User: The target is a Hedgehog/Intein (Hint) domain-containing protein from Kribbella, possibly just one domain of it: MSQPVAVSDLNPGDYVWDIGWTTPLFVTGVSTPMHPALETAGYLVVAGHRFLLTENHWSPREQKLTYRANKQLTLDDPAVAASIYGAPAGKERSMARTITTIKPTTV
The starting nanobody is: EVQLVESGGGLVQPGGSLRLSCVGSGRLDDIFFTGWYRQAPGQEPEFLARIYYNGITAYADSVKGRFTISRDLAKSTVYLQMDYLKPEDTAVYYCNAASFSRDTLAWGQGTQVTVSS

This is the structural model for those sequences.
Amino acid sequence: MSQPVAVSDLNPGDYVWDIGWTTPLFVTGVSTPMHPALETAGYLVVAGHRFLLTENHWSPREQKLTYRANKQLTLDDPAVAASIYGAPAGKERSMARTITTIKPTTV
Amino acid sequence: EVQLVESGGGLVQPGGSLRLSCVGSGRLDDIFFTGWYRQAPGQEPEFLARIYYNGITAYADSVKGRFTISRDLAKSTVYLQMDYLKPEDTAVYYCNAASFSRDTLAWGQGTQVTVSS
Repeated sequence: MSQPVAVSDLNPGDYVWDIGWTTPLFVTGVSTPMHPALETAGYLVVAGHRFLLTENHWSPREQKLTYRANKQLTLDDPAVAASIYGAPAGKERSMARTITTIKPTTV
Repeated sequence: EVQLVESGGGLVQPGGSLRLSCVGSGRLDDIFFTGWYRQAPGQEPEFLARIYYNGITAYADSVKGRFTISRDLAKSTVYLQMDYLKPEDTAVYYCNAASFSRDTLAWGQGTQVTVSS
């Protein structure tokens, strides 16, 4: 099941989308911004890898994106996303060893 | 390039059903996924469903069990079957597509769905 998720609720290993993206971001972490004014204003820094669809692999470079903590992204079903995209290099060992299909919640 | 045209929107009573169509033309063998979004006035766009080139689907939690995405490859068409419609489903519905060769989405023009007594 895909569902909305606030940036403040992201976890490493999440696959997330913003509007207009062609590929998900695989989240590696969430941290406070280095600039104190951004921290006070309620921003967080999301680190992750984008899937490069035209190259058919994950970007080897981690990106950092600054969002308000309450910014809503779309959290993908990790079993579905992993079956389509896999995981970035070095992350596959922890993800690929135990992938459990998440059953849909009752509506 | 891929071009997308939605149709099938309209006025329907609560509890009713509607099927939206997204007809594609152009480089259709280049499509990685086709999906549906909706946007009500004054709200952010909301993801509903997508279907990948290999037939795998993903659904938003808010519509699972009521909406079904499907495709007819012979007609180059992706459908959104919407059942048990509620007034809060009132929105403009858009289809989009990601292609293997482009880093941008193709979008349809949108079709209005109004659920009202």
Where do they meet?

Reply: The site combines the target's helical residues Leu53, Ile84 and Tyr85, the stretch from Trp17 to Thr22, Asp76 and the N-terminus. The nanobody uses all three CDRs and part of its framework. Numbering is sequential along each chain, not by an antibody scheme. All structures and binding outcomes here are computed, and none is measured experimentally.

User: What does p.Phe32Arg do in CDR1?

Reply: Phe32 rests against the target's Leu53, Ile84 and Tyr85. The swap brings a large predicted loss, so the starting sequence remains the working design. The variant cannot be placed reliably on the target, probably because a charged side chain suits this hydrophobic patch poorly.

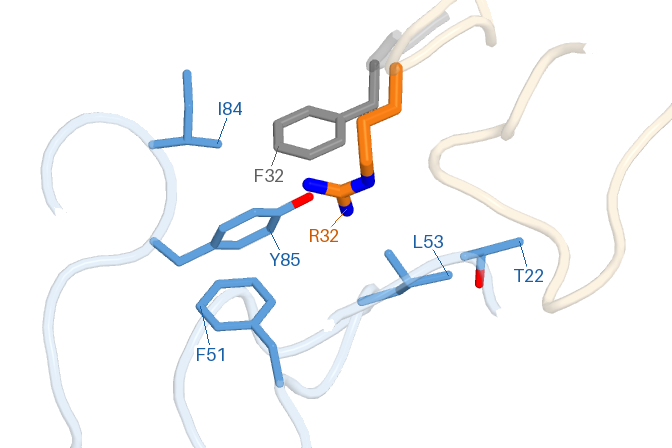
p.Phe32Arg near the target's Leu53, Ile84 and Tyr85, with the old side chain gray, the new one orange and target residues blue. Each close-up shows one of several predicted models, with close polar atoms joined by dashes; some don't hold up in repeat predictions, and the text doesn't count them.

User: And p.Ile56Val in CDR2?

Reply: Ile56 leans on the target's Ile84. Predicted affinity is essentially unchanged, and the swap is not kept. Valine still reaches Ile84, so the extra methyl group seems dispensable.

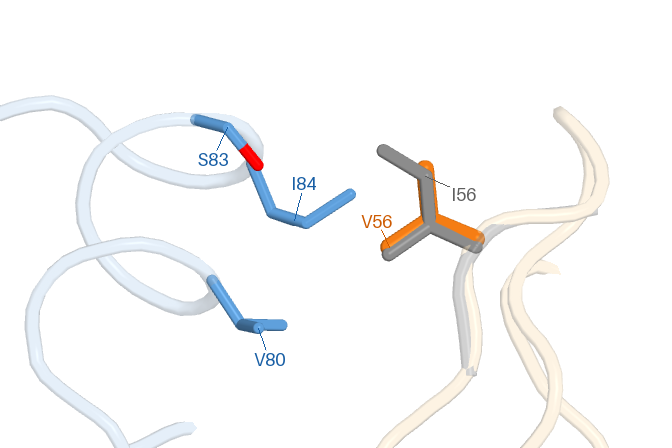
p.Ile56Val beside the target's Val80, Ser83 and Ile84.

User: What about p.Leu105Val in CDR3?

Reply: Leu105 lies along the target's Gly20, Trp21 and Thr22. Computed binding holds level, and leucine stays. Valine keeps Gly20 and Thr22 but loses Trp21. The nanobody also repositions, bringing its Phe33 against Thr22 and its Trp107 against the target's Ile19, which may compensate.

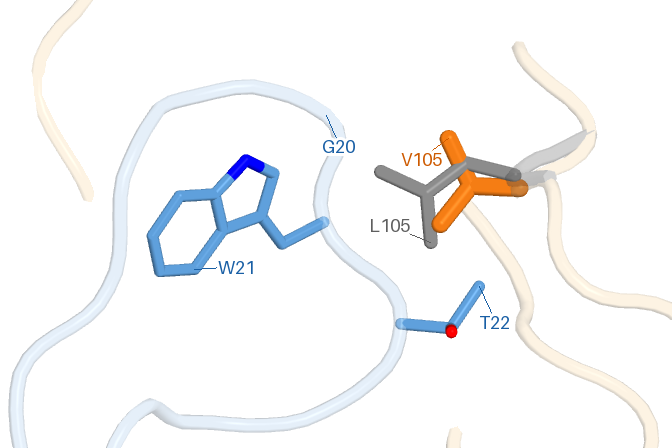
p.Leu105Val by the target's Gly20, Trp21 and Thr22, with the old binder overlaid on the new pose.

User: How does p.Phe32Glu/p.Thr57Ile fare?

Reply: Phe32 covers the target's Leu53, Ile84 and Tyr85, while Thr57 in CDR2 only grazes its Val80. Predicted affinity decreases sharply, and both swaps are dropped. No dependable binding arrangement emerges. A charge on the hydrophobic patch is a plausible cause, as with arginine, but the two swaps cannot be separated.

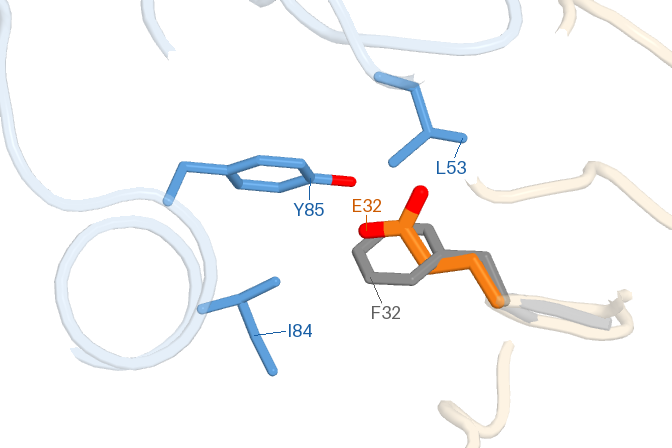
p.Phe32Glu near the target's Leu53, Ile84 and Tyr85, with the variant overlaid on the earlier pose.

User: What happens with p.Phe32Tyr?

Reply: This adds a hydroxyl to the ring facing the target's Leu53, Ile84 and Tyr85. Computed binding goes down, so phenylalanine stays. Tyrosine holds Leu53 and Tyr85 but loses Ile84. Together with the charged variants, this suggests that the patch prefers a wholly nonpolar partner.

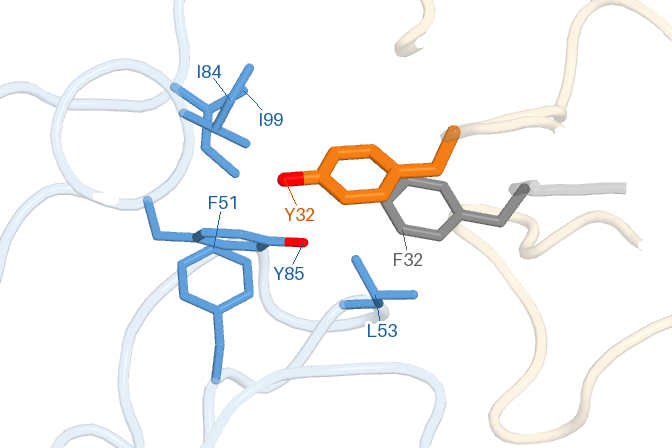
p.Phe32Tyr among the target's Phe51, Leu53, Ile84, Tyr85 and Ile99.

User: And p.Ile56Arg?

Reply: Ile56 has the target's Ile84 as its partner. There is no appreciable predicted change, and the working design stands. Arginine maintains that contact and hydrogen-bonds to the target's Ser83, while the binder's Tyr59 and Trp107 pick up the target's Met1 and Ile19, respectively. Position 56 is probably exposed enough for arginine's hydrocarbon stem to cover Ile84 while its charge stays near water.

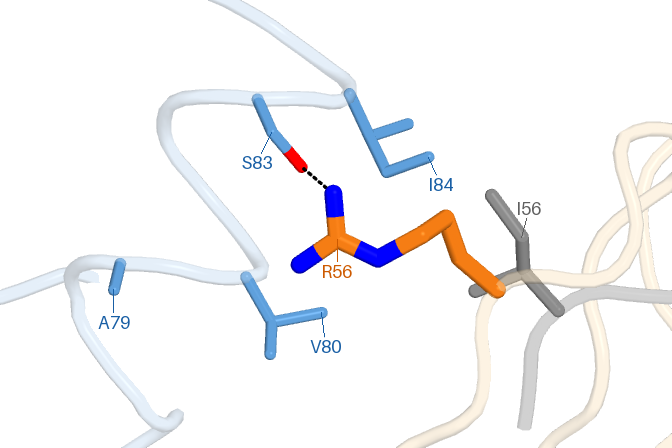
p.Ile56Arg alongside the target's Ala79, Val80, Ser83 and Ile84.

User: What does p.Phe33Leu do?

Reply: Phe33, in CDR1, sits against the target's Trp17. The result is a predicted loss, and the swap is discarded. Leucine still meets Trp17, but a smaller, branched side chain likely matches the flat indole less well than a ring does.

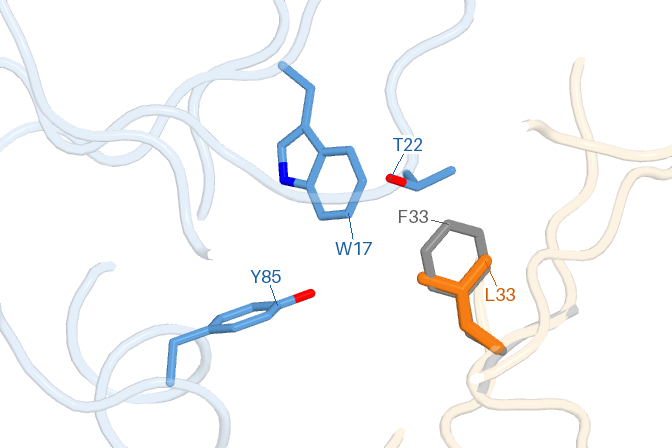
p.Phe33Leu near the target's Trp17, Thr22 and Tyr85, with the old binder overlaid on the new pose.

User: What about p.Asp29Ser?

Reply: Asp29, also in CDR1, has no consistent partner on the target. Predicted affinity increases, and this variant becomes the working design. Serine has no consistent partner either. The binder's Trp107 gains the target's Ile19, but it also does so in variants with no predicted benefit, so the contacts leave this result unexplained.

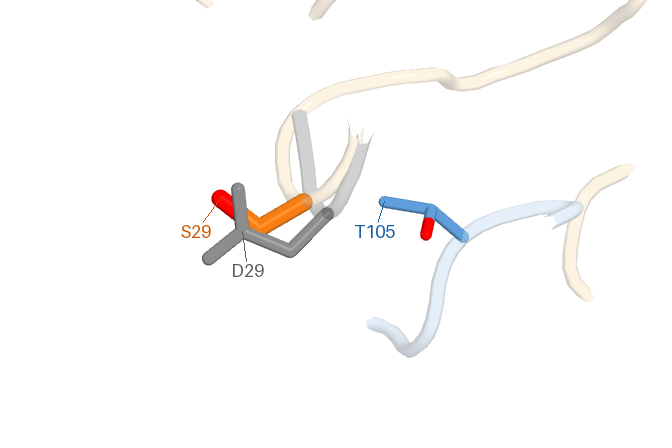
p.Asp29Ser and the target's Thr105, with the old binder overlaid on the new pose.

User: How does p.Phe33Tyr/p.Ser99Asp compare with that?

Reply: Phe33 contacts the target's Trp17, and Ser99 in CDR3 just brushes its Leu53. The pair gives a predicted gain, and both swaps join Ser29 in the working design. Tyr33 keeps Trp17, reaches the target's Thr22 and hydrogen-bonds to that residue's backbone, while Asp99 remains marginal. The binder's Ala98 leaves Thr22, and its Asp103 recovers the hydrogen bond to Thr22 seen at the start. Tyrosine's new bond is an attractive explanation, but neither swap is tested alone.

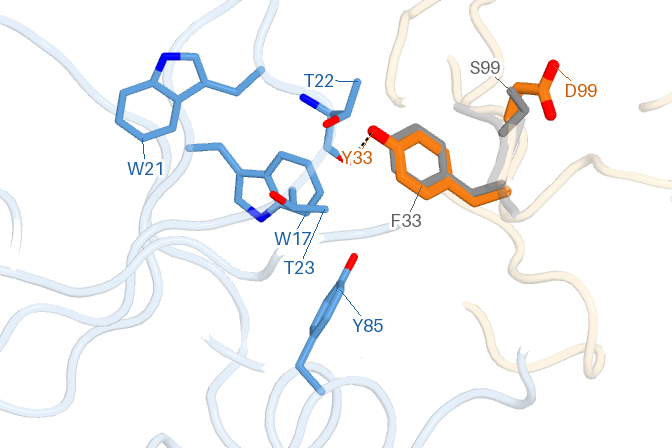
p.Phe33Tyr/p.Ser99Asp with the target's Trp17, Trp21, Thr22, Thr23 and Tyr85.

User: And p.Tyr33Asn?

Reply: Tyr33 spans the target's Trp17 and Thr22, bonding to the latter's backbone. Computed binding goes down steeply, so tyrosine stays. The variant has no trustworthy placement on the target. Asparagine can form hydrogen bonds, but it is probably too short and polar to replace the ring.

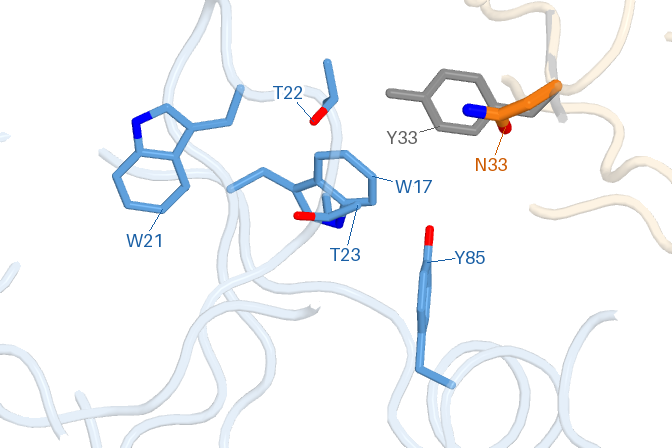
p.Tyr33Asn near the target's Trp17, Trp21, Thr22, Thr23 and Tyr85, with the variant overlaid on the earlier pose.

User: What happens with p.Ser101Lys in CDR3?

Reply: Ser101 makes only glancing contact with the target's Thr54. Computed binding goes up, and Lys101 enters the working design. Lysine touches Thr54 just as lightly, so direct contacts do not account for the result. An effect on charge balance or loop shape is possible.

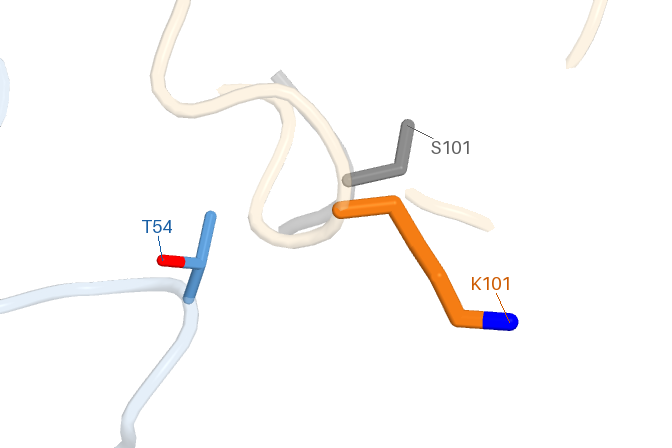
p.Ser101Lys next to the target's Thr54.

User: What about p.Arg102Thr, next door?

Reply: Arg102 also skims the target's Thr54. Predicted affinity stays about where it is, and arginine is retained. Threonine is equally peripheral, suggesting that neither length nor positive charge matters much here.

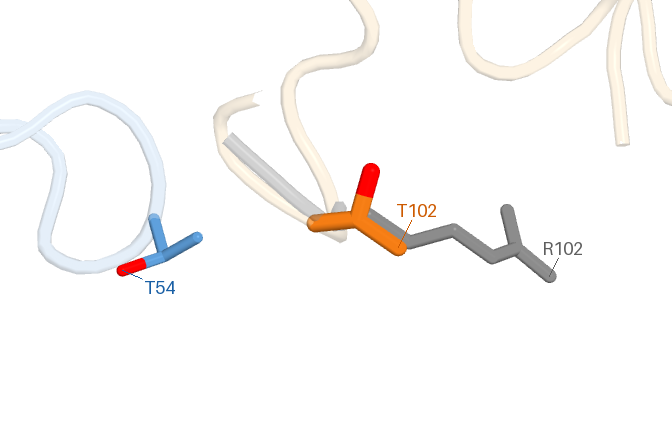
p.Arg102Thr next to the target's Thr54.

User: How does p.Tyr33Gln fare?

Reply: Tyr33 lies against the target's Trp17 and Thr22 and bonds to the Thr22 backbone. Predicted affinity decreases, leaving the working design as it is. Glutamine only brushes those residues and lacks the bond. The binder's Ala98 returns to Thr22, but its Tyr52 loses a hydrogen bond to the target's Tyr85. Taken with leucine and asparagine, this points to a need for an aromatic ring at 33.

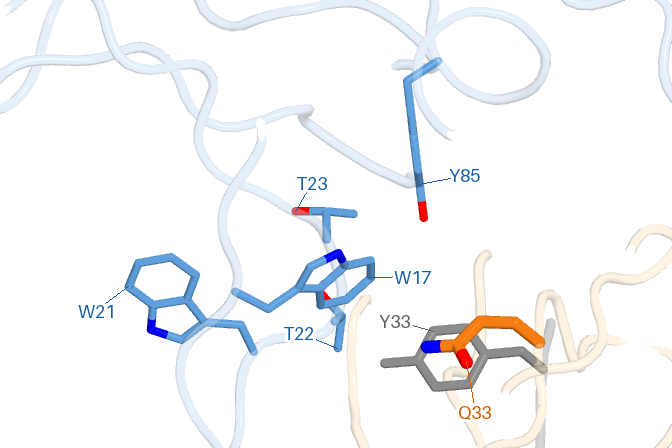
p.Tyr33Gln with the target's Trp17, Trp21, Thr22, Thr23 and Tyr85.

User: And p.Phe100Tyr in CDR3?

Reply: Phe100 rests on the target's Leu53. The variant is neutral in predicted binding and is not adopted. Tyrosine keeps Leu53 and adds the target's Pro104. A hydroxyl seems easier to accommodate here than at position 32, although both rings meet the same leucine.

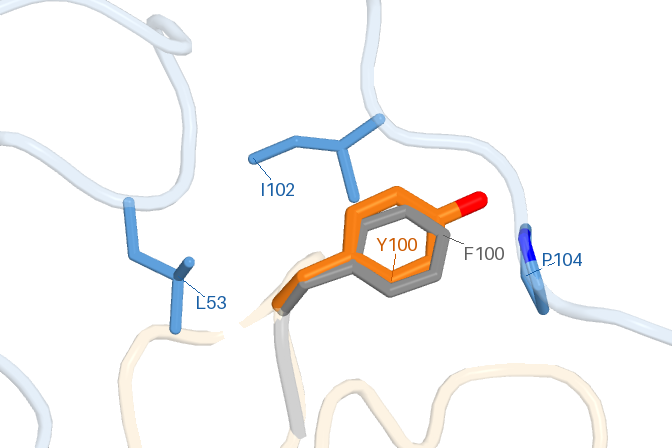
p.Phe100Tyr by the target's Leu53, Ile102 and Pro104.

User: What does p.Asn54Phe do in CDR2?

Reply: Asn54 lightly touches the target's Ile84. The swap causes a large predicted loss and is set aside. Phenylalanine finds no lasting contact, the nanobody settles differently, and its Phe32 loses Ile84. The bulky ring may disturb the CDR2 turn, where asparagine can take backbone angles that most residues disfavor.

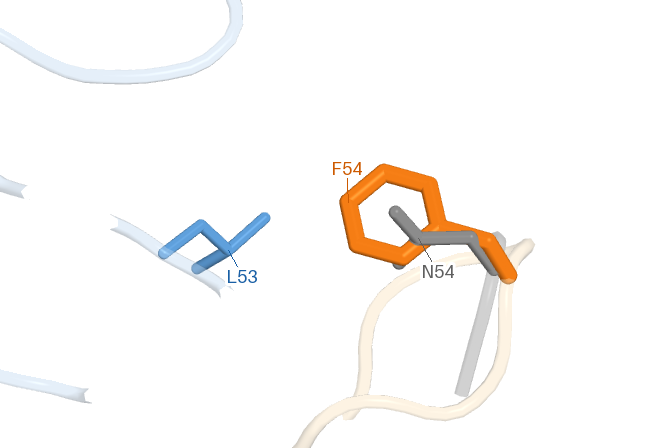
p.Asn54Phe and the target's Leu53, with the old binder overlaid on the new pose.

User: What about p.Tyr59Phe?

Reply: Tyr59, in CDR2, forms a backbone-to-backbone hydrogen bond with the target's Ser2. Computed binding hardly moves, and tyrosine stays. Phenylalanine makes the same bond, as expected for an interaction that does not use the side chain.

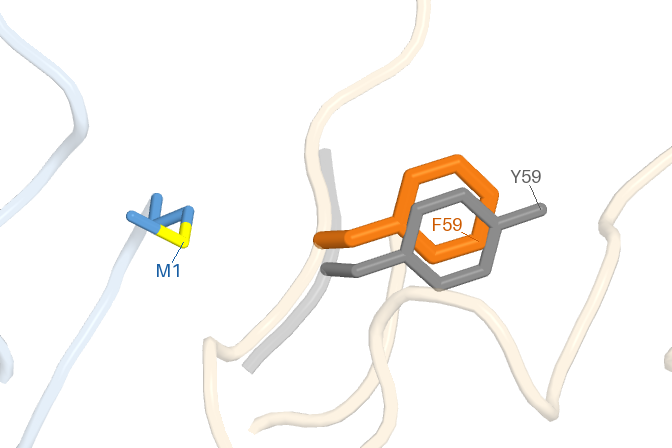
p.Tyr59Phe near the target's Met1.

User: Which design comes out best overall?

Reply: The best carries p.Asp29Ser/p.Phe33Tyr/p.Ser99Asp/p.Ser101Lys, with a large predicted gain over the start and a confidently modelled interface.
Its sequence is: EVQLVESGGGLVQPGGSLRLSCVGSGRLSDIFYTGWYRQAPGQEPEFLARIYYNGITAYADSVKGRFTISRDLAKSTVYLQMDYLKPEDTAVYYCNAADFKRDTLAWGQGTQVTVSS

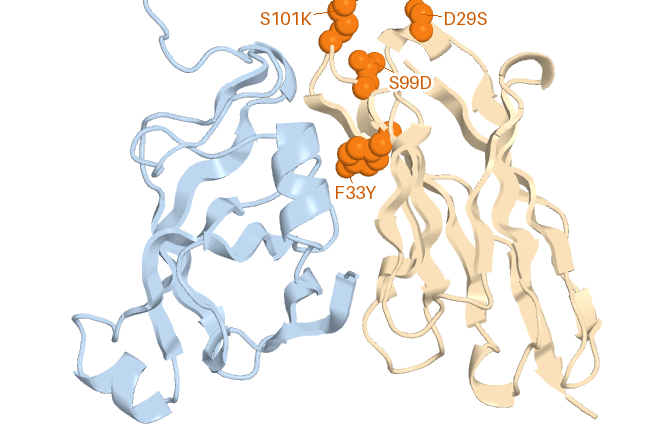
The whole final complex, with the target pale blue, the binder pale orange and side chains that differ from the start as orange spheres.

User: So what does this target want from a binder?

Reply: The predictions favor two aromatic anchors in CDR1: phenylalanine at 32 on the target's Leu53, Ile84 and Tyr85, and a ring at 33 against its Trp17. Tyrosine at 33, adopted together with Asp99, also bonds to the target's Thr22 backbone.

Around them, the binder's Tyr52 engages the target's Ile84 and Tyr85, Arg50 meets Trp17 and forms a salt bridge with Asp76, and Asp103 bonds to Thr22. Framework residues Tyr37, Pro45 and Trp107 gather around the target's Ile19, and the backbones of binder residues 59 and 61 bond to its Ser2. Of these, only 59 is varied, so the others' side-chain needs remain untested.

There is latitude on the binder for valine or arginine at 56, either phenylalanine or tyrosine at 59 and 100, threonine at 102 and valine at 105. Ser29 and Lys101 are favored without a clear contact explanation. The predictions argue against charge or a hydroxyl at 32, giving up the ring at 33, and bulky phenylalanine in place of Asn54.